# Design review of a nanobody against Rnk

The target was RNA polymerase-binding protein Rnk from Cytophagales.

Target sequence: MNTLIISRLDYQRLQQWIGRAKTDFNFSNNQTNEILRTVNEATLLDPADMPADVVTMNSRVRLTYPESNHTLEVQLVYPELANIEKKRISIFAPLAVAILGCRQGTLTKMNTPNGTVTIKIEEVIYQPEAAGHMAL

Starting nanobody, numbered sequentially along the chain: QVQLVESGGGLVQPGGSLRLSCAASGSGFVVFAMGWYRQAPGEQRESVASMSESGITKYADSVKGRFTISRDNAKNTVALQMNSLKPEDTAVYYCHALVLSDKGLDEYWGQGTQVTVSS

Folding the sequences together gives this model.
Amino acid sequence: MNTLIISRLDYQRLQQWIGRAKTDFNFSNNQTNEILRTVNEATLLDPADMPADVVTMNSRVRLTYPESNHTLEVQLVYPELANIEKKRISIFAPLAVAILGCRQGTLTKMNTPNGTVTIKIEEVIYQPEAAGHMAL
Amino acid sequence: QVQLVESGGGLVQPGGSLRLSCAASGSGFVVFAMGWYRQAPGEQRESVASMSESGITKYADSVKGRFTISRDNAKNTVALQMNSLKPEDTAVYYCHALVLSDKGLDEYWGQGTQVTVSS
Repeated sequence: MNTLIISRLDYQRLQQWIGRAKTDFNFSNNQTNEILRTVNEATLLDPADMPADVVTMNSRVRLTYPESNHTLEVQLVYPELANIEKKRISIFAPLAVAILGCRQGTLTKMNTPNGTVTIKIEEVIYQPEAAGHMAL
Repeated sequence: QVQLVESGGGLVQPGGSLRLSCAASGSGFVVFAMGWYRQAPGEQRESVASMSESGITKYADSVKGRFTISRDNAKNTVALQMNSLKPEDTAVYYCHALVLSDKGLDEYWGQGTQVTVSS
């Protein structure tokens, strides 16, 4: 079932960053191919049409680790704004790849060095599109 | 690089108390949950207690009312106060952390500290 939704603006920005990652950074092909596959399988909508419960770039989301019900709030950002101590995660991080385009309430899986982790998207706390903050 | 270092284990008589401590050291990460697992010889590792960054706690039924977990988020430390210890609490106790880093979400384990409860 294909339920991933990405805004046309985020699509354009992701393509630009993927190109820069290949030329300017030592990123593995596996990471960039995963993002490309996600983007190519997603439904594209204009930012104004984005459902408010979809994780978009610059969204702030609450995640739940289902095995313990512990929660974590993170914000997805493009690489130049990444700051792990402020819980701003780059789109190239495995967690960001796992949740971008997913709807609130879904379970998704993320590969880690120690295996596969399942994560629930508990709440989209802030979505730029829903807030009218399109310039981000 | 996250490193977990436990301390505070030892030998104690039944009915006694011990306090375990664990610190997560390093930079470039956020610890959003910490806790304790234990493993007796020949047994599977089992969860004992955990605490989220926000203070939500979970306890195994076998330790409820006897063990208390506490956490200092600023120092990335967790402690387990173990009271009314029983011989069946004898195990190696492992610090456990759920960590966010630029590598994603992952679990980290300490090397373990022995707790022995015997006459």

All structures and binding effects described here were computed predictions, not laboratory measurements.

1. With p.Glu107Asn in CDR3, predicted binding was stronger than for the starting sequence. The glutamate had hydrogen-bonded to target Tyr65 but sat near target Glu67, another negative charge. Asparagine kept that bond and a backbone hydrogen bond to target Asn114, so the gain probably came from relieving charge repulsion. This variant became the parent sequence, the best design so far and the base for further swaps.

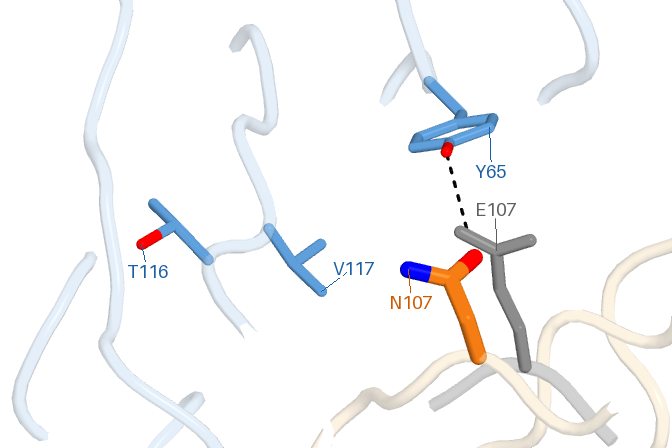
The p.Glu107Asn swap, with the old side chain in gray, the new one in orange, and target Tyr65, Thr116 and Val117 in blue. Each close-up shows one of several predicted models, with close polar atoms joined by dashes; the text goes by what most predictions agree on, which may be fewer bonds.

2. The p.Phe32Ala mutant, altered in CDR1, looked like an improvement in the prediction and was carried forward. Phenylalanine had rested against target Tyr65, His70, Thr71 and Leu72, whereas alanine reached only Leu72. Elsewhere, binder Leu100 met target Lys87 and binder Lys103 met target Pro113, while binder Leu105 left target Val117. These shifts did not clearly explain why the smaller residue did better.

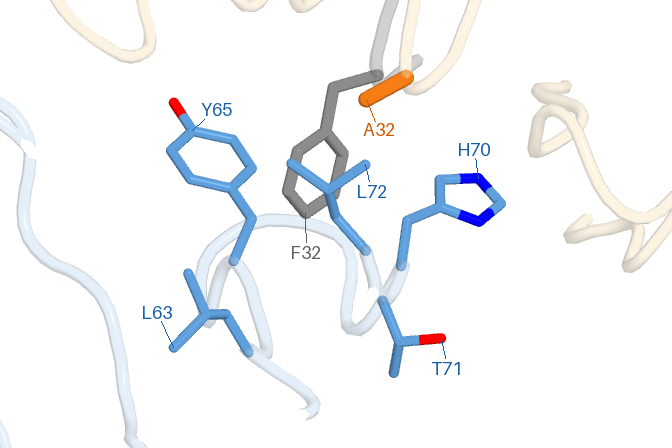
The p.Phe32Ala swap beside target Leu63, Tyr65, His70, Thr71 and Leu72.

3. Versus the parent sequence, the p.Leu100Pro variant was predicted to be a far weaker binder, and it was dropped. This CDR3 leucine had lain against target Leu72, Lys87 and Ile89; with proline, the nanobody could not be placed reliably. Losing a projecting hydrophobic side chain and constraining the backbone were both plausible causes.

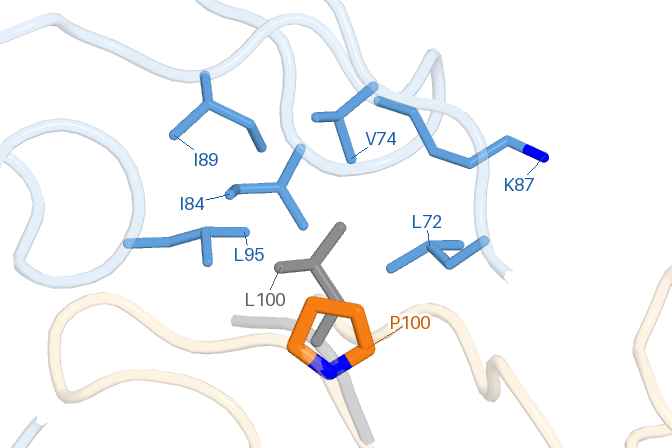
The p.Leu100Pro variant laid onto the earlier pose, near target Leu72, Lys87 and Ile89.

4. With p.Ser52Asn in CDR2 and p.Leu100Asn in CDR3, modelled binding was much weaker than for the parent sequence. Neither swap was kept. The serine had touched target His70, and the leucine target Leu72, Lys87 and Ile89, but no dependable complex emerged for the variant. A polar amide would be expected to suit the leucine's largely oily site poorly, although the two effects were not separated.

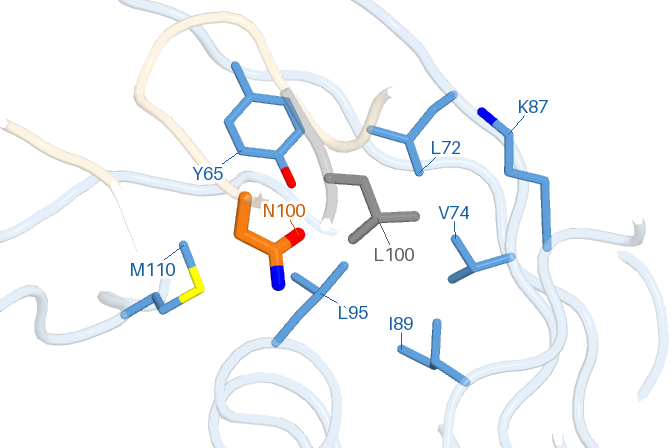
The p.Leu100Asn swap among target Leu72, Val74, Lys87, Ile89 and Leu95.

5. The p.Tyr108Phe mutant looked like a wash in the prediction, so the parent sequence stood. Either ring, at the end of CDR3, only grazed target Asn114, suggesting that the hydroxyl contributed little. A new contact between binder Asp102 and target Ile84 brought no evident benefit.

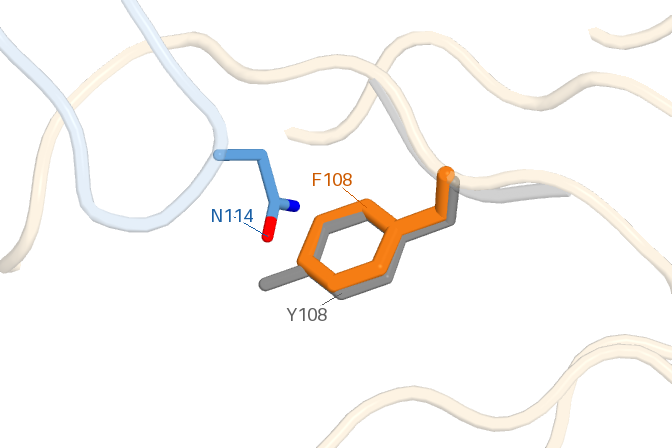
The p.Tyr108Phe swap next to target Asn114.

6. Against the parent sequence, the p.Ser101Arg variant was computed to be much the weaker binder and was set aside. Both side chains at this CDR3 position merely brushed target Ile84, but neighbouring binder Leu100 lost its contact with target Lys87. That small change hardly accounted for so large a drop; the bulky, charged arginine may have disturbed the loop.

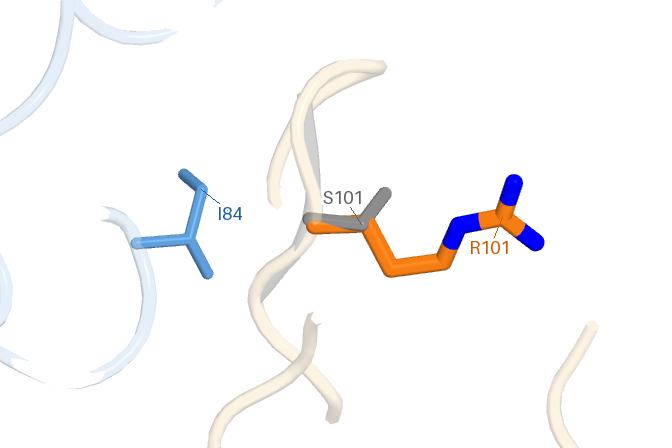
The p.Ser101Arg swap next to target Ile84.

7. With p.Ala33Leu in CDR1 and p.Asp102Phe in CDR3, predicted binding was about the same as for the parent sequence, which was retained. Leucine kept the alanine's contact with target His70 and added Tyr65. The aspartate had skimmed target Ile84, Ala93 and Pro94, whereas phenylalanine settled on Ala82, Asn83 and Ile84. Among other shifts, binder Leu100 left target Leu72 and binder Lys103 left target Pro113, perhaps offsetting the added packing.

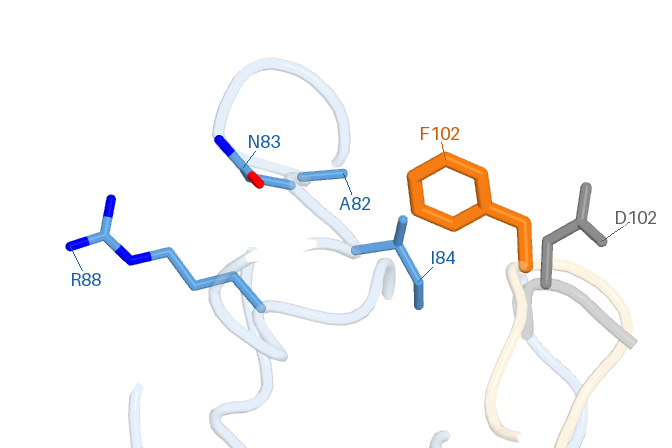
The p.Asp102Phe swap beside target Ala82, Asn83, Ile84 and Arg88.

8. The p.Ser101Pro mutant honestly looked like a large step backward in the prediction, and it was discarded. Serine had scarcely reached target Ile84, yet proline left the binding arrangement uncertain. Together with the arginine result, this suggested that Ser101 mattered for the shape of CDR3 more than for direct contact.

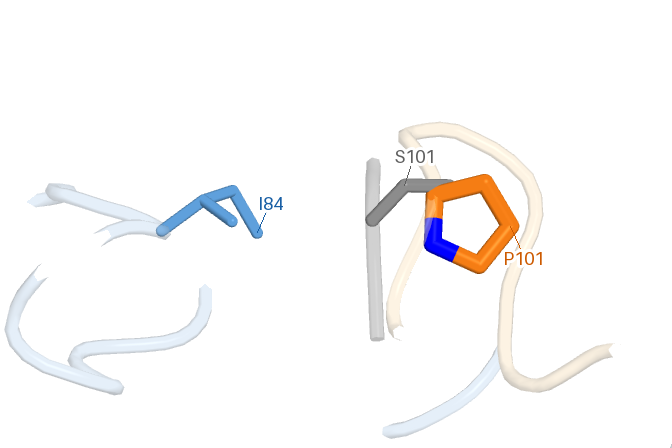
The p.Ser101Pro variant superimposed on the earlier pose, with target Ile84.

9. Versus the parent sequence, the variant combining p.Ser52Gly and p.Ile56Thr in CDR2 was predicted to be the stronger binder, and both swaps were kept. Serine had leaned on target His70 and isoleucine had grazed it; now the glycine backbone and the threonine each hydrogen-bonded to it. Binder Lys58 also traded packing against target Asn69 and His70 for a hydrogen bond to the backbone of target Glu67. Small polar partners seemed to suit the histidine, whose ring can donate and accept hydrogen bonds, but neither swap could be credited alone.

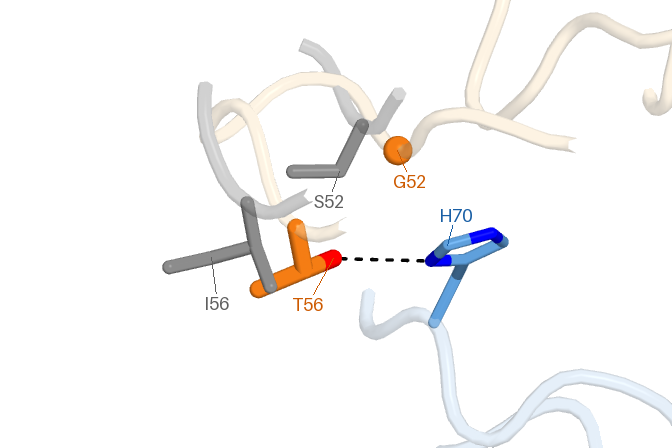
The p.Ser52Gly and p.Ile56Thr swaps around target His70.

10. With p.Lys58Tyr in CDR2 and p.Asp102Leu in CDR3, computed binding roughly matched that of the parent sequence, and neither was adopted. Tyrosine stayed against target Ser68 but lacked the lysine's bond to the Glu67 backbone. Leucine pressed on target Ile84, which aspartate had only skimmed. Binder Leu98 and Leu105 gained target Val117, while binder Leu100 lost target Leu72, and binder Asn107 switched its bond from target Tyr65 to the Thr116 backbone. Gains and losses may have cancelled.

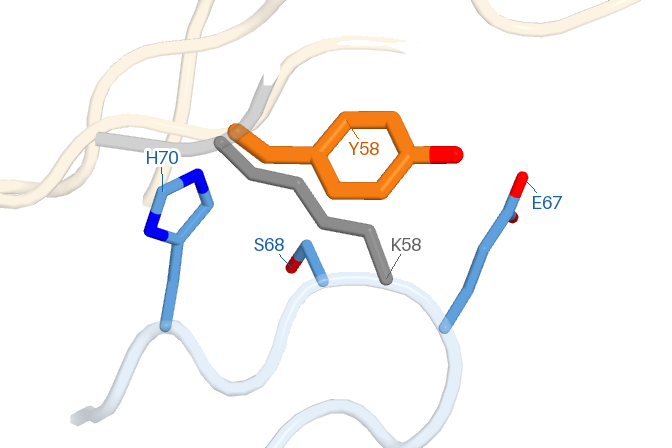
The p.Lys58Tyr swap beside target Glu67, Ser68 and His70.

11. The p.Gly104Arg mutant, altered in CDR3, looked like a wash when modelled, leaving the parent sequence unchanged. Glycine had lain at the edge of target Pro94 and Leu95, while arginine extended onto target Pro113. Binder Leu100 and Leu105 picked up target Ile84 and Val117, respectively, and binder Val30 lost target Glu85. The site apparently had room for a long side chain.

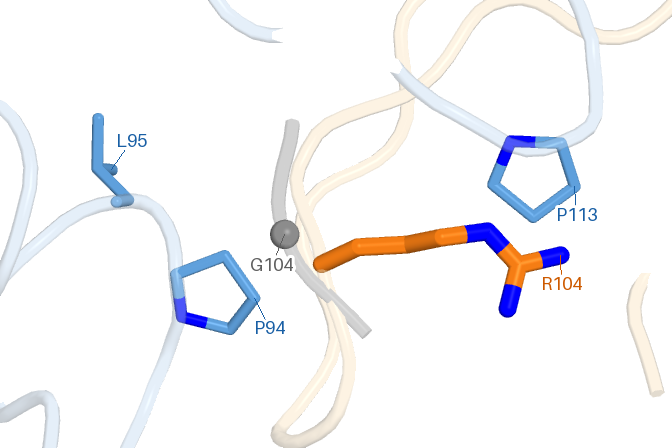
The p.Gly104Arg swap near target Pro94, Leu95 and Pro113.

12. Compared with the parent sequence, the variant carrying p.Leu98Ala and p.Leu100Phe was predicted to bind far more weakly and was rejected. In CDR3, Leu98 had covered target Tyr65, and Leu100 had fitted against target Leu72, Lys87 and Ile89. The variant gave no trustworthy placement. Shrinking one leucine and enlarging the other may have spoiled a close hydrophobic fit, though either swap could have been responsible.

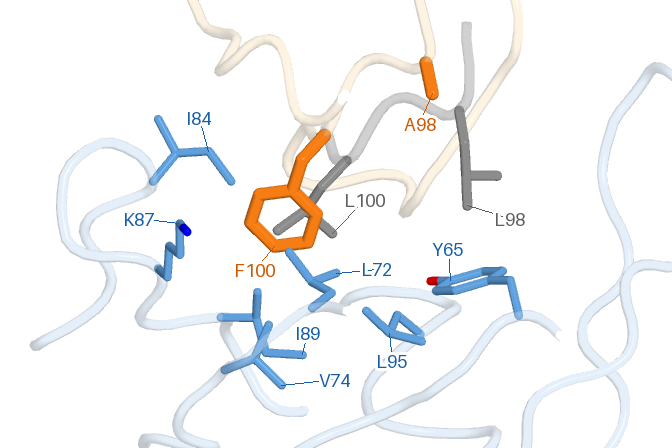
The p.Leu98Ala and p.Leu100Phe swaps with target Tyr65, Leu72, Lys87 and Ile89.

13. With p.Gly28Arg in CDR1, expected binding was about level with the parent sequence, and the swap was not retained. Like glycine, arginine made only glancing contact with target Ile84 and Glu85. No salt bridge appeared despite the nearby negative charge.

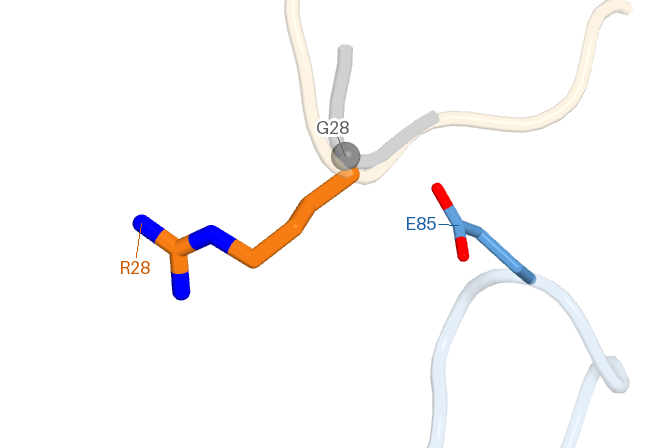
The p.Gly28Arg swap near target Glu85.

14. The mutant pairing p.Ala32Phe in CDR1 with p.Gly104Arg in CDR3 looked like an improvement in the prediction and became the parent sequence. Alanine had touched only target Leu72; the restored ring also reached Leu63, Thr64, Tyr65, Thr71 and Ile119. Arginine again lay on target Pro113. Binder Glu53, Leu98 and Leu100 gained target Leu72, Val117 and Ile84, respectively, while the losses included the bond from binder Asn107 to target Tyr65. Since arginine alone had been neutral, the gain appeared to need phenylalanine, possibly in cooperation with it. Removing this ring had helped in variant 2, so its value seemed to depend on the surrounding sequence.

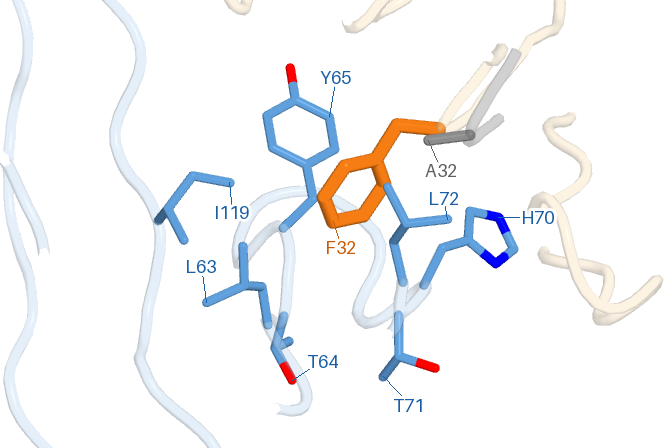
The p.Ala32Phe swap among target Leu63, Thr64, Tyr65, Thr71, Leu72 and Ile119.

15. Versus the parent sequence, the p.Leu105Tyr variant was modelled as a far weaker binder and went no further. The CDR3 leucine had nestled among target Leu95, Val117 and Ile119, whereas the tyrosine variant could not be positioned with any certainty. This aliphatic patch probably accommodated a larger ring with a polar tip poorly.

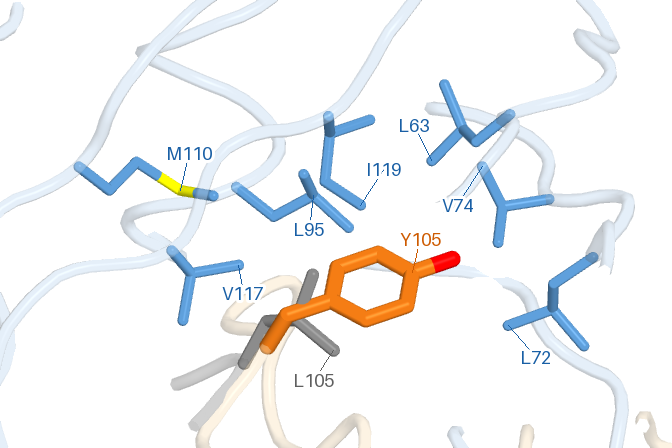
The p.Leu105Tyr variant laid onto the earlier pose, near target Leu95, Met110, Val117 and Ile119.

16. With p.Val30Ile in CDR1 and p.Thr56Ser in CDR2, predicted binding was essentially that of the parent sequence, which stayed in place. Isoleucine kept the valine's contact with target Leu72 but not with Lys87. Serine preserved the hydrogen bond to target His70, consistent with the hydroxyl being the useful part of threonine.

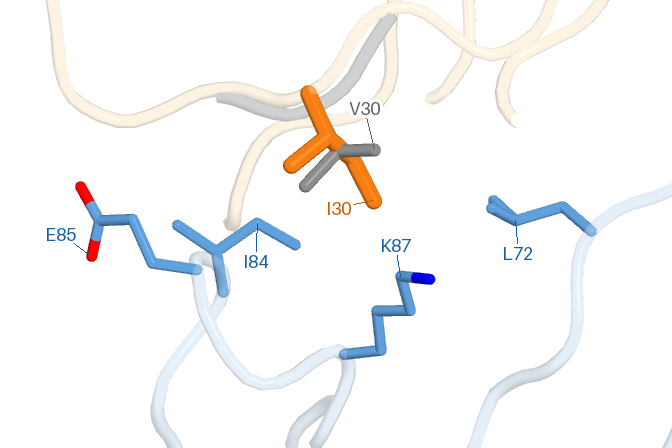
The p.Val30Ile swap beside target Leu72, Ile84, Glu85 and Lys87.

17. The mutant with p.Phe32Leu in CDR1 and p.Leu105His in CDR3 looked like a major step backward when modelled and was not kept. Of the phenylalanine's broad contacts, leucine retained only target Leu72. Histidine hydrogen-bonded to target Tyr65 and touched Leu95 and Met110, but gave up Val117 and Ile119. Binder Thr56 also lost its bond to target His70, and binder Leu98 left target Val117. Reduced hydrophobic packing was a likely cause, though it could not be assigned to one swap.

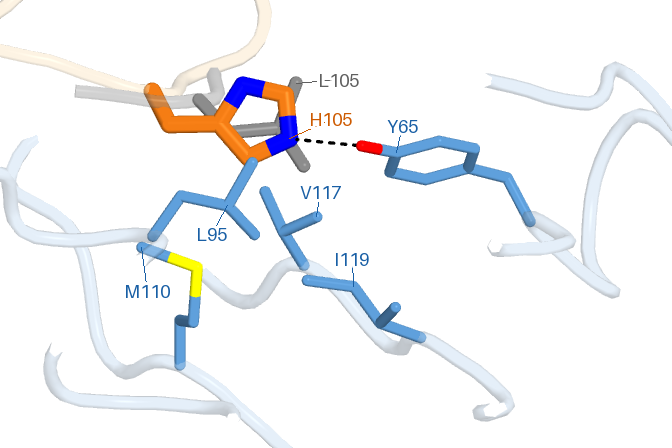
The p.Leu105His swap among target Tyr65, Leu95, Met110, Val117 and Ile119.

The best design overall was variant 14, predicted to bind far better than the starting nanobody, with a confidently modelled interface. It carried p.Ser52Gly, p.Ile56Thr, p.Gly104Arg and p.Glu107Asn, position 32 having returned to phenylalanine.

Final sequence: QVQLVESGGGLVQPGGSLRLSCAASGSGFVVFAMGWYRQAPGEQRESVASMGESGTTKYADSVKGRFTISRDNAKNTVALQMNSLKPEDTAVYYCHALVLSDKRLDNYWGQGTQVTVSS

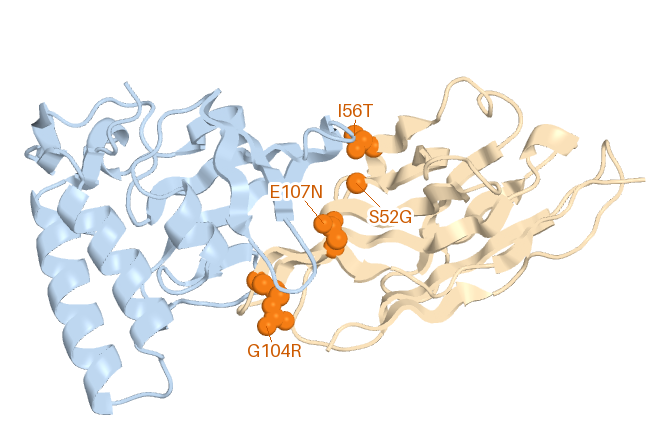
The final complex, with the target in pale blue, the binder in pale orange, and side chains that differ from the start as orange spheres.

The predictions favored a hydrophobic centre built from CDR3 leucines: Leu98 on target Tyr65 and Val117, Leu100 on target Ile84, Ile89 and Leu95, and Leu105 on target Leu95, Val117 and Ile119. Beside them, an aromatic binder Phe32 spanned the target strands around Tyr65 and Leu72, although it was preferred only in the later background.

Around that centre, they favored polar partners. Small binder residues Ser50, Gly52 and Thr56 hydrogen-bonded to target His70, binder Glu53 formed a salt bridge with target Lys87, and binder Tyr37 and Lys58 bonded to target Glu67. Binder Asp106 engaged target Thr112 and Asn114, with a neutral asparagine preferred at binder position 107.

The predictions argued against an acidic residue near target Glu67, arginine or proline in place of binder Ser101, and replacing binder Leu100 or Leu105, since every variant that altered either leucine fared far worse. Binder positions 28, 30, 33, 58, 102 and 108 tolerated the swaps tried, some only tested in pairs, but added bulk or contact there brought no predicted gain.